Client: What is the target?

Consultant: A galectin-9-like protein from a laurasiatherian mammal, belonging to a family known for binding galactosides.

Client: Here is its sequence: MAQASYTNPVVSITGIIQGGLQVGHKITITGTVRPSGGNRFAVNFQTGYNDNDIAFHFNPRFEEGGYVVCNTKQKGSWGPEERMIQFPFQRGSSFELCFHVKSSEFKVTVNGKPFMEYAHRVPFNPVDTICITGIVKLSSIKFQI

And here is the starting antibody Fv: VH: QVQLVQSGAEVKKPGSSVKVSCKASGGIVSSLVISWVRQAPGQGLEWMGWILSLYGKTNYAQKFQGRVIITADESSNTAYMELNSLKSEDTAVYYCAKAVTDRIELIPFFDWYRFDIWGQGTMVTVSS VL: DIVLTQTPLSLPVSLGDQASISCRSSQSLLSLTGDNLLHWYLQKPGQSPKLLIYKASNRFSGVPDRFSGSGSGTDFTLKISRVEAEDLGVYFCSQISNNLLVTFGAGTKLELK

Predicted starting complex, target first:
């Protein structure tokens, strides 16, 4: 049986953050998880338009009961994964996903509830790009200071 | 409505440089995404690069990386494309074009993948 | 890089004919907003390109309703229900990649038989 694989992502959406990421910035993404067409979506806080330098990779996976993988990529190389088994996303359902930049971590909420914190592994002020890919249909991206 | 007016035709020798201007009116050049596209005689469209100077961002097609410099001057409301080390193959009409973007709060939500306003074109002829 | 393949490269017609132009992408152009990020331009002889259709199926301001775009994902079509003399020229499809790099199809020349 041929396994479906996610080798060519759905067209991503790329946003440019003027002046780089700063403490107090809040990025709110609303959308709907698609019922089919793959098993994963990702939000990258990155430097530049390619995926070589990602300060925070946030990757929900609709696999094995659902889990979220978080990581950092430096010069094309991934660091160690942080996995969250608590899974607040559901196929076909709408969501509100918020990233709040704090001095020592990213604070993540899902549907208005605290979900996780990701300690900064690299400086966040070079982050000038947000890239979203995968099995979502986006309704809005809101950037607040 | 935004309008883009380009500088006049130029004749250049191989090895020299050209700097084509694209003056905007009806909008502020630094807040626009300005692309440069060229067309050799009888050929298709070839994208060279874009600038969004408000964000300090440029992007160049690999073919032109190292030879093209795209800039914008806010005081004159003008974008520029400079192409160095000219060859006869660089003979073309050079266009500037404005992309459309949507903004959602402080992050542009990019729908900028289309060029709704084009300059009239600038013929650059490279011959000895 | 995303490759756009247009067919045919030349399309001879008589005035009043229906015309159909294909653009095939090497990767899906369906965006996360649900839009297909494929655009069509017409370049009439001696003129700058002009935007015709955006996001696969939306007519730009001032474009007559005899022009229609369709398709999703990788396969897109531009149709002209009744060709007029002012429709003659070269049609280009275009897209932007994930790395914010723009590409154009090679063009389809719509010309009289």
């Amino acid at each position: 049986m041929a396994q479906a694989s996610y080798t060519n992502p759905v067209v991503s959406i790329t946003g440019i953050i003027q002046g780089g990421l700063q403490v107090g910035h809040k990025i709110t993404i609303t959308g709907t998880v698609r019922p089919s067409g793959g098993n994963r979506f990702a939000v990258n806080f990155q430097t530049g338009y390619n995926d070589n330098d990602i300060a925070f990779h946030f990757n929900p996976r609709f696999e094995e009961g659902g889990y979220v993988v978080c990581n950092t990529k430096q010069k094309g190389s991934w660091g160690p994964e942080e996995r969250m088994i608590q899974f607040p996303f559901q196929r076909g359902s709408s969501f509100e996903l918020c990233f709040h930049v704090k001095s020592s971590e990213f604070k993540v909420t899902v549907n208005g509830k605290p979900f996780m914190e990701y300690a900064h592994r690299v400086p966040f002020n070079p982050v000038d790009t947000i890239c979203i890919t995968g099995i979502v249909k986006l309704s809005s991206i809101k950037f607040q200071i | 409505q935004v309008q883009l007016v380009q500088s006049g035709a130029e004749v250049k020798k191989p090895g020299s440089s050209v700097k084509v201007s694209c003056k905007a009116s009806g909008g502020i050049v630094s807040s626009l995404v300005i692309s440069w596209v060229r067309q050799a005689p009888g050929q298709g469209l070839e994208w060279m690069g874009w600038i969004l100077s408000l964000y300090g961002k440029t992007n160049y097609a690999q073919k032109f990386q190292g030879r093209v410099i795209i800039t914008a001057d806010e005081s004159s409301n003008t974008a520029y494309m400079e192409l160095n080390s000219l060859k006869s193959e660089d003979t073309a009409v050079y266009y500037c074009a404005k992309a459309v973007t949507d903004r959602i709060e402080l992050i542009p939500f990019f729908d900028w993948y289309r060029f709704d306003i084009w300059g009239q074109g600038t013929m650059v002829t490279v011959s000895s | 890089d995303i490759v756009l393949t247009q067919t045919p490269l030349s399309l001879p017609v008589s005035l009043g004919d229906q015309a159909s132009i294909s653009c095939r992408s090497s990767q899906s152009l369906l965006s996360l907003t649900g839009d297909n990020l494929l655009h069509w331009y017409l370049q009439k002889p001696g003129q700058s390109p002009k935007l015709l259709i955006y996001k696969a199926s939306n007519r730009f301001s001032g474009v007559p309703d005899r022009f229609s775009g369709s398709g999703s994902g990788t396969d897109f079509t531009l149709k002209i229900s009744r060709v007029e003399a002012e429709d003659l020229g070269v049609y280009f499809c275009s897209q932007i990649s994930n790395n914010l790099l723009v590409t154009f199809g090679a063009g389809t020349k719509l010309e009289l038989k």

Where does it sit?

Consultant: Numbering each chain sequentially, it covers target residues V10 to Q18, the neighbouring strands around I132 and L138 to F143, and the Y49 loop. All structures and effects on binding here are computed predictions, not measurements.

Client: What does the replacement VL L32S do?

Consultant: The mutant ranks far worse. In the parent, our best design so far, this CDR-L1 leucine nestles among target V10, S12, I13, I132, T133 and L138, and forms a backbone hydrogen bond with L138. Serine gives no reliable pose, probably being too small and polar for this greasy patch.

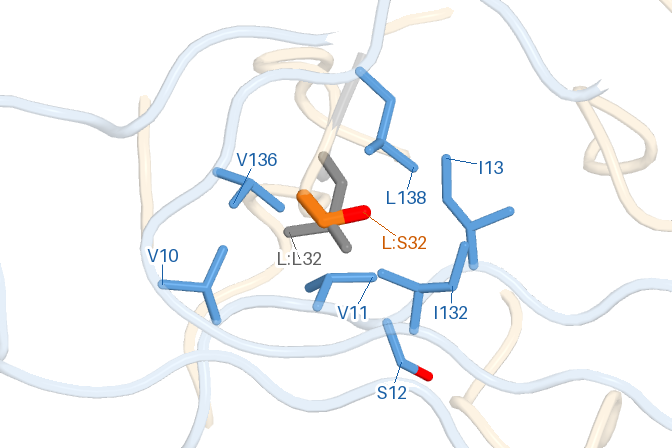
VL L32S overlaid on the parent's pose near target V10, I13, I132 and L138, with the old side chain gray, the new one orange and target residues blue. Only one of the repeated predictions is pictured each time, with dashes for its possible hydrogen bonds; the text follows the consensus of the predictions, so the two can differ.

Client: And VL L32T?

Consultant: It too is predicted to bind far worse, and the complex is uncertain. Threonine offers a methyl group but remains short and polar, so the patch seems to need leucine's hydrophobic reach.

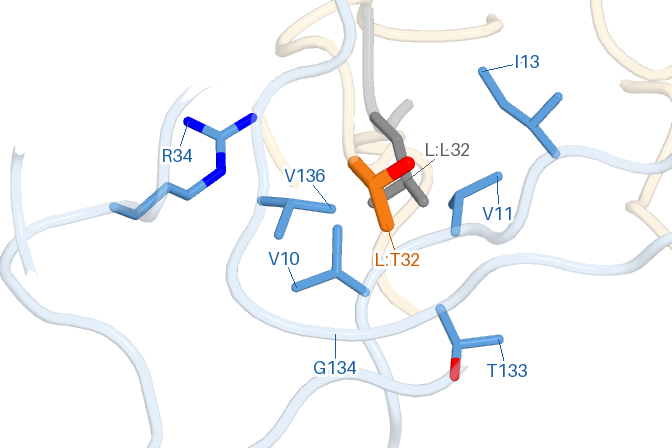
VL L32T overlaid on the parent's pose near target V10, I13 and T133.

Client: What about VL N98E?

Consultant: That is predicted to be severely damaging. The CDR-L3 asparagine hydrogen-bonds to target S12, including its backbone. Glutamate is longer, charged and cannot donate hydrogen bonds, which may explain why no dependable pose emerges.

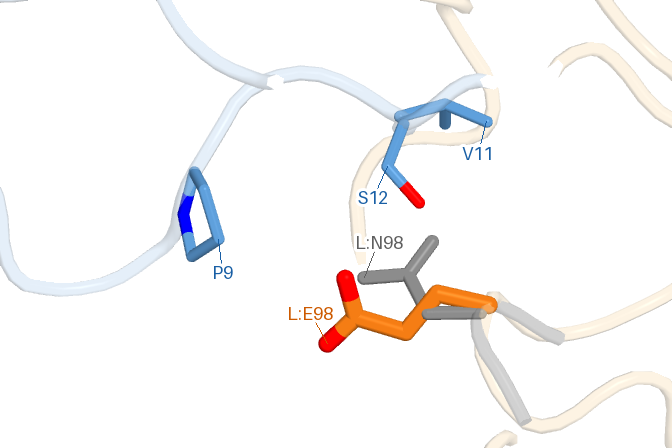
VL N98E overlaid on the parent's pose beside target P9, V11 and S12.

Client: VH E105W?

Consultant: It is expected to reduce affinity sharply. The CDR-H3 glutamate rests against target K142. Tryptophan adds bulk and removes a negative charge beside that lysine; either could matter, but its pose is too uncertain to tell.

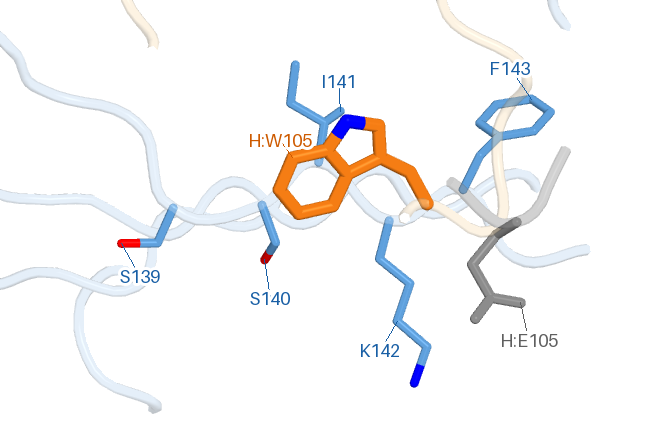
VH E105W overlaid on the parent's pose beside target I141, K142 and F143.

Client: How does VH F109L/VL S31L fare?

Consultant: The pair ranks far worse, with no convincing pose. VH F109 lies against target I13 and I141, while VL S31 only grazes V11 and R34. Losing the aromatic ring could loosen the packing, but neither replacement can be blamed alone.

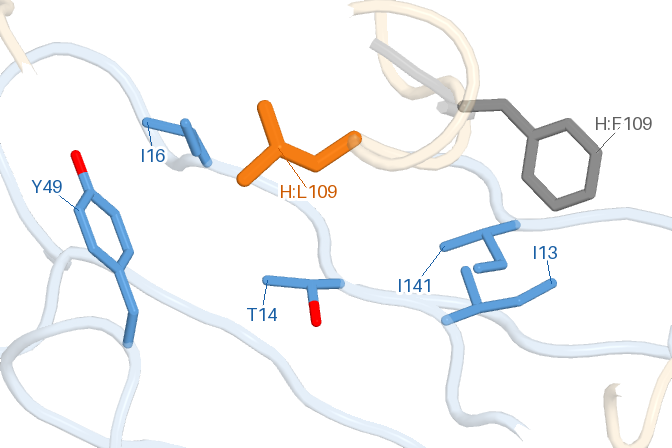
VH F109L overlaid on the parent's pose near target I13, T14 and I141.

Client: And VH L106P/F110N?

Consultant: Much weaker binding is predicted, and the placement is unreliable. VH L106 brushes target F143, and VH F110 covers I16. Proline restricts the loop's backbone and asparagine gives up hydrophobic surface, so either might be responsible.

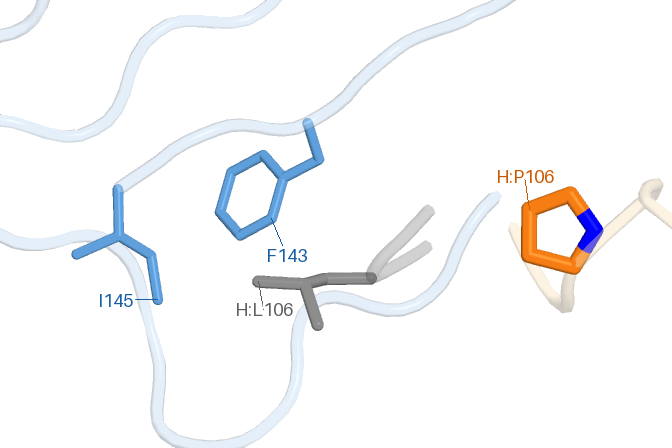
VH L106P overlaid on the parent's pose near target F143 and I145.

Client: What happens with VH P108V?

Consultant: This mutant is predicted to bind far more tightly and becomes the parent. The CDR-H3 proline only skims target G15 and I16. Valine has the backbone NH that proline lacks, and it forms a backbone hydrogen bond with I16. VH L106 gains another with Q18, VH W50 reaches I16, and VH E105 shifts from K142 to F143. The loop apparently can now pair along the target strand.

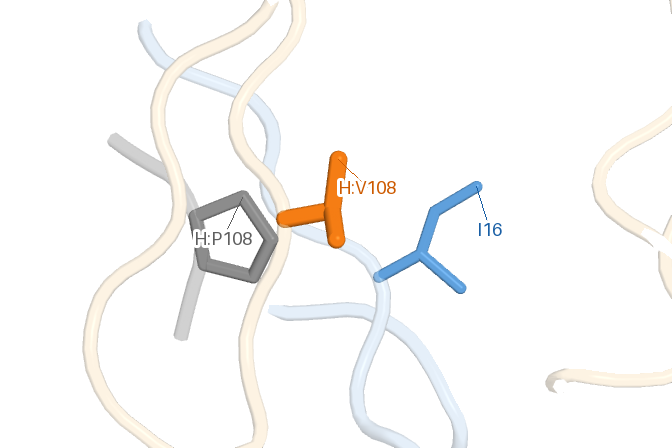
VH P108V beside target I16.

Client: From there, VH F110H?

Consultant: It ranks far worse. Histidine keeps the backbone bond to target T14, adds another hydrogen bond there and touches I13, but loses phenylalanine's packing on I16. VH Y55 also slips off I16 and I17 toward G19, and VH E105 leaves F143. The added polar contact seems a poor trade for covering I16.

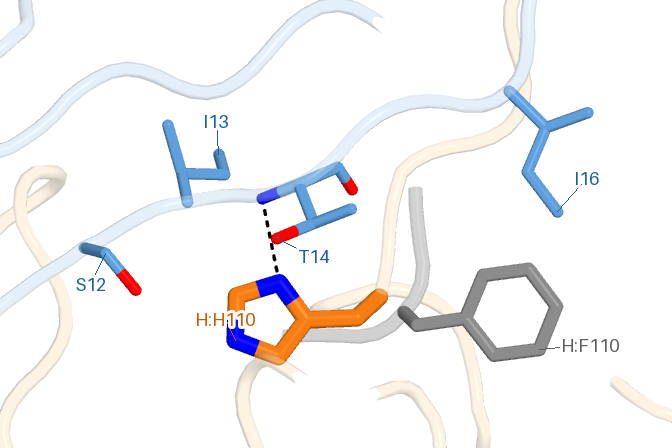
VH F110H near target I13, T14 and I16.

Client: VH L106E?

Consultant: It is predicted to be tolerated, without a gain, so leucine stays. Glutamate keeps the backbone bond with target Q18 and the contact with F143, exchanging packing on Q18 for I145. The backbone may matter more here than the side chain.

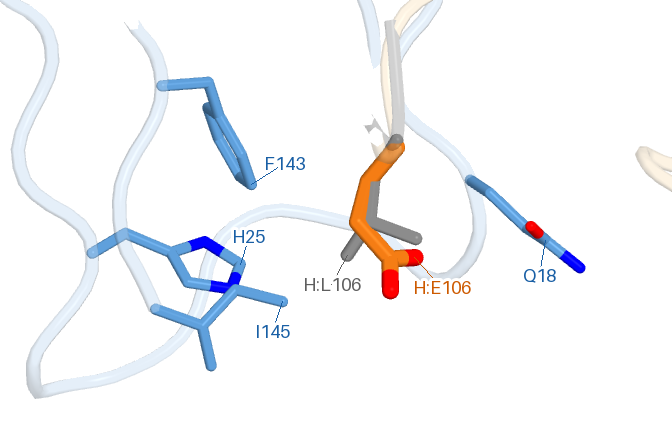
VH L106E among target Q18, H25, F143 and I145.

Client: What about VH T101V/VL N99R?

Consultant: The pair is expected to enhance affinity and becomes the parent. VH 101, in CDR-H3, has no lasting target contact as either residue. In CDR-L3, arginine keeps asparagine's contact with target N50 and adds a salt bridge to D51, while VL L32 picks up V136. The charge pairing is a plausible cause, though neither replacement is isolated.

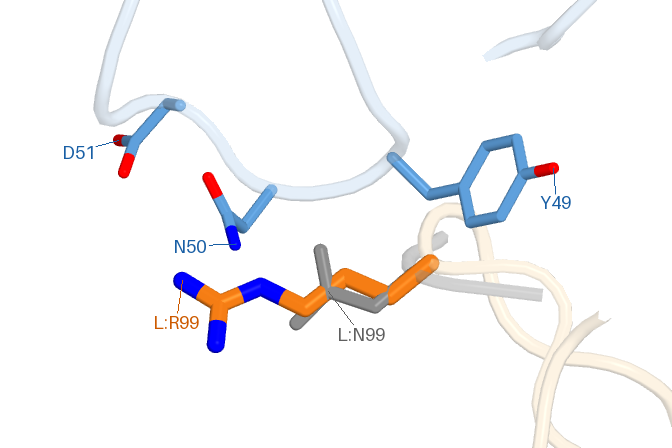
VL N99R beside target Y49, N50 and D51.

Client: And VL S28A?

Consultant: It ranks about level with the parent and is not kept. The CDR-L1 serine touches target N8, whereas alanine just brushes P9 and V11, so that contact seems dispensable.

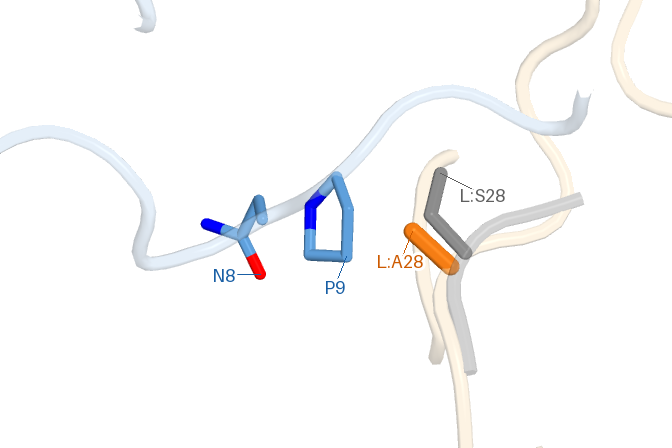
VL S28A near target N8 and P9.

Client: VH N59W?

Consultant: Far weaker binding is predicted. Both residues lie against target Y49 from CDR-H2, and VL L32 loses V136. The large ring may nudge the Fv out of position, but the contacts do not really explain so large a drop.

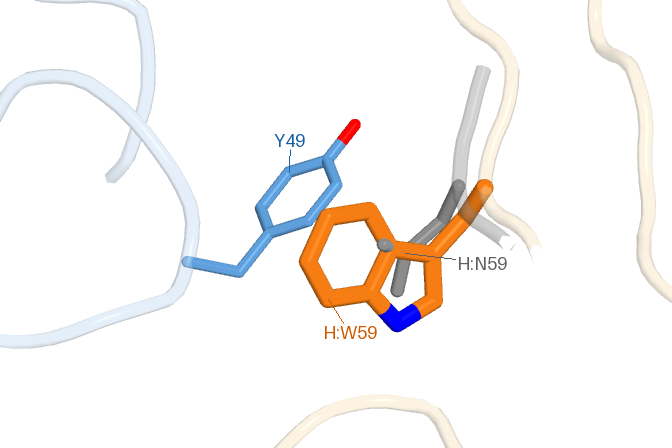
VH N59W beside target Y49.

Client: How about VL S28Q?

Consultant: Predicted binding is essentially unchanged, so serine remains. Glutamine trades target N8 for P9 and V10. With alanine also neutral, this position appears permissive.

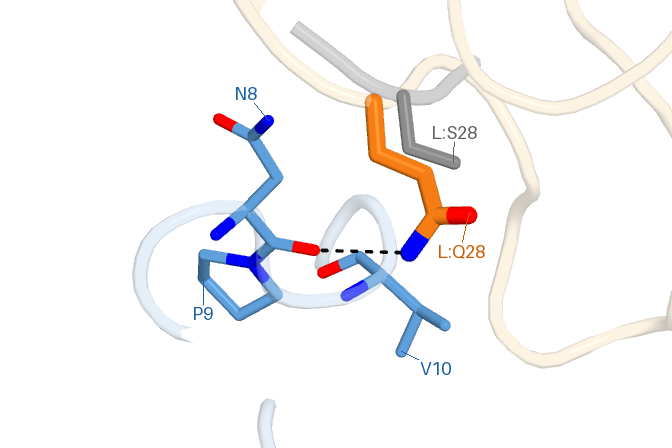
VL S28Q near target N8, P9 and V10.

Client: And VH W112G?

Consultant: It is predicted to be advantageous and is kept. Neither residue makes a persistent target contact, so contacts offer no explanation. Glycine might let CDR-H3 settle more easily, but that is conjecture.

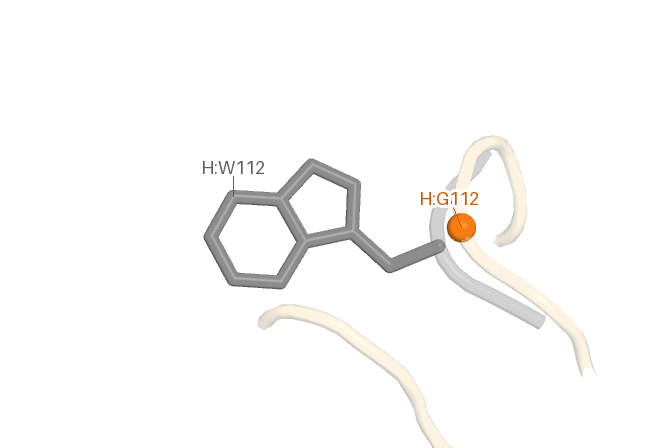
VH W112G, with no target residue close enough to be drawn.

Client: Which design is best overall?

Consultant: The one carrying VH T101V/P108V/W112G and VL N99R. It ranks far better than the start, with a confidently predicted interface. VL R99 still touches target N50, but its salt bridge to D51 is not evident in this model.

Its sequence is: VH: QVQLVQSGAEVKKPGSSVKVSCKASGGIVSSLVISWVRQAPGQGLEWMGWILSLYGKTNYAQKFQGRVIITADESSNTAYMELNSLKSEDTAVYYCAKAVVDRIELIVFFDGYRFDIWGQGTMVTVSS VL: DIVLTQTPLSLPVSLGDQASISCRSSQSLLSLTGDNLLHWYLQKPGQSPKLLIYKASNRFSGVPDRFSGSGSGTDFTLKISRVEAEDLGVYFCSQISNRLLVTFGAGTKLELK

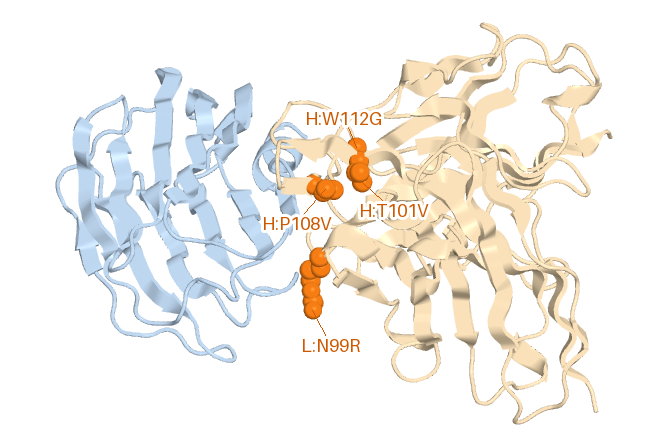
The final complex, with the target pale blue, the binder pale orange and side chains that differ from the start as orange spheres.

Client: So what does this target want from a binder?

Consultant: The predictions favor backbone pairing with target T14, I16 and Q18, through VH F110, V108 and L106, with no proline at VH 108. They favor hydrophobic cover around it: VL L32 in the patch by I132 and L138, VH F110 on I16, and probably VH F109 on I13 and I141. Asparagine suits VL 98, beside target S12, and VH 59, beside Y49. VH K57 retains its salt bridge to target D128, though no mutant tests it.

Arginine at VL 99, alongside valine at VH 101, looks helpful, as does glycine at VH 112. VL 28 has some freedom, and VH 106 accepts glutamate. The predictions argue against small polar residues at VL 32, histidine at VH 110, glutamate at VL 98, and tryptophan at VH 59 or 105.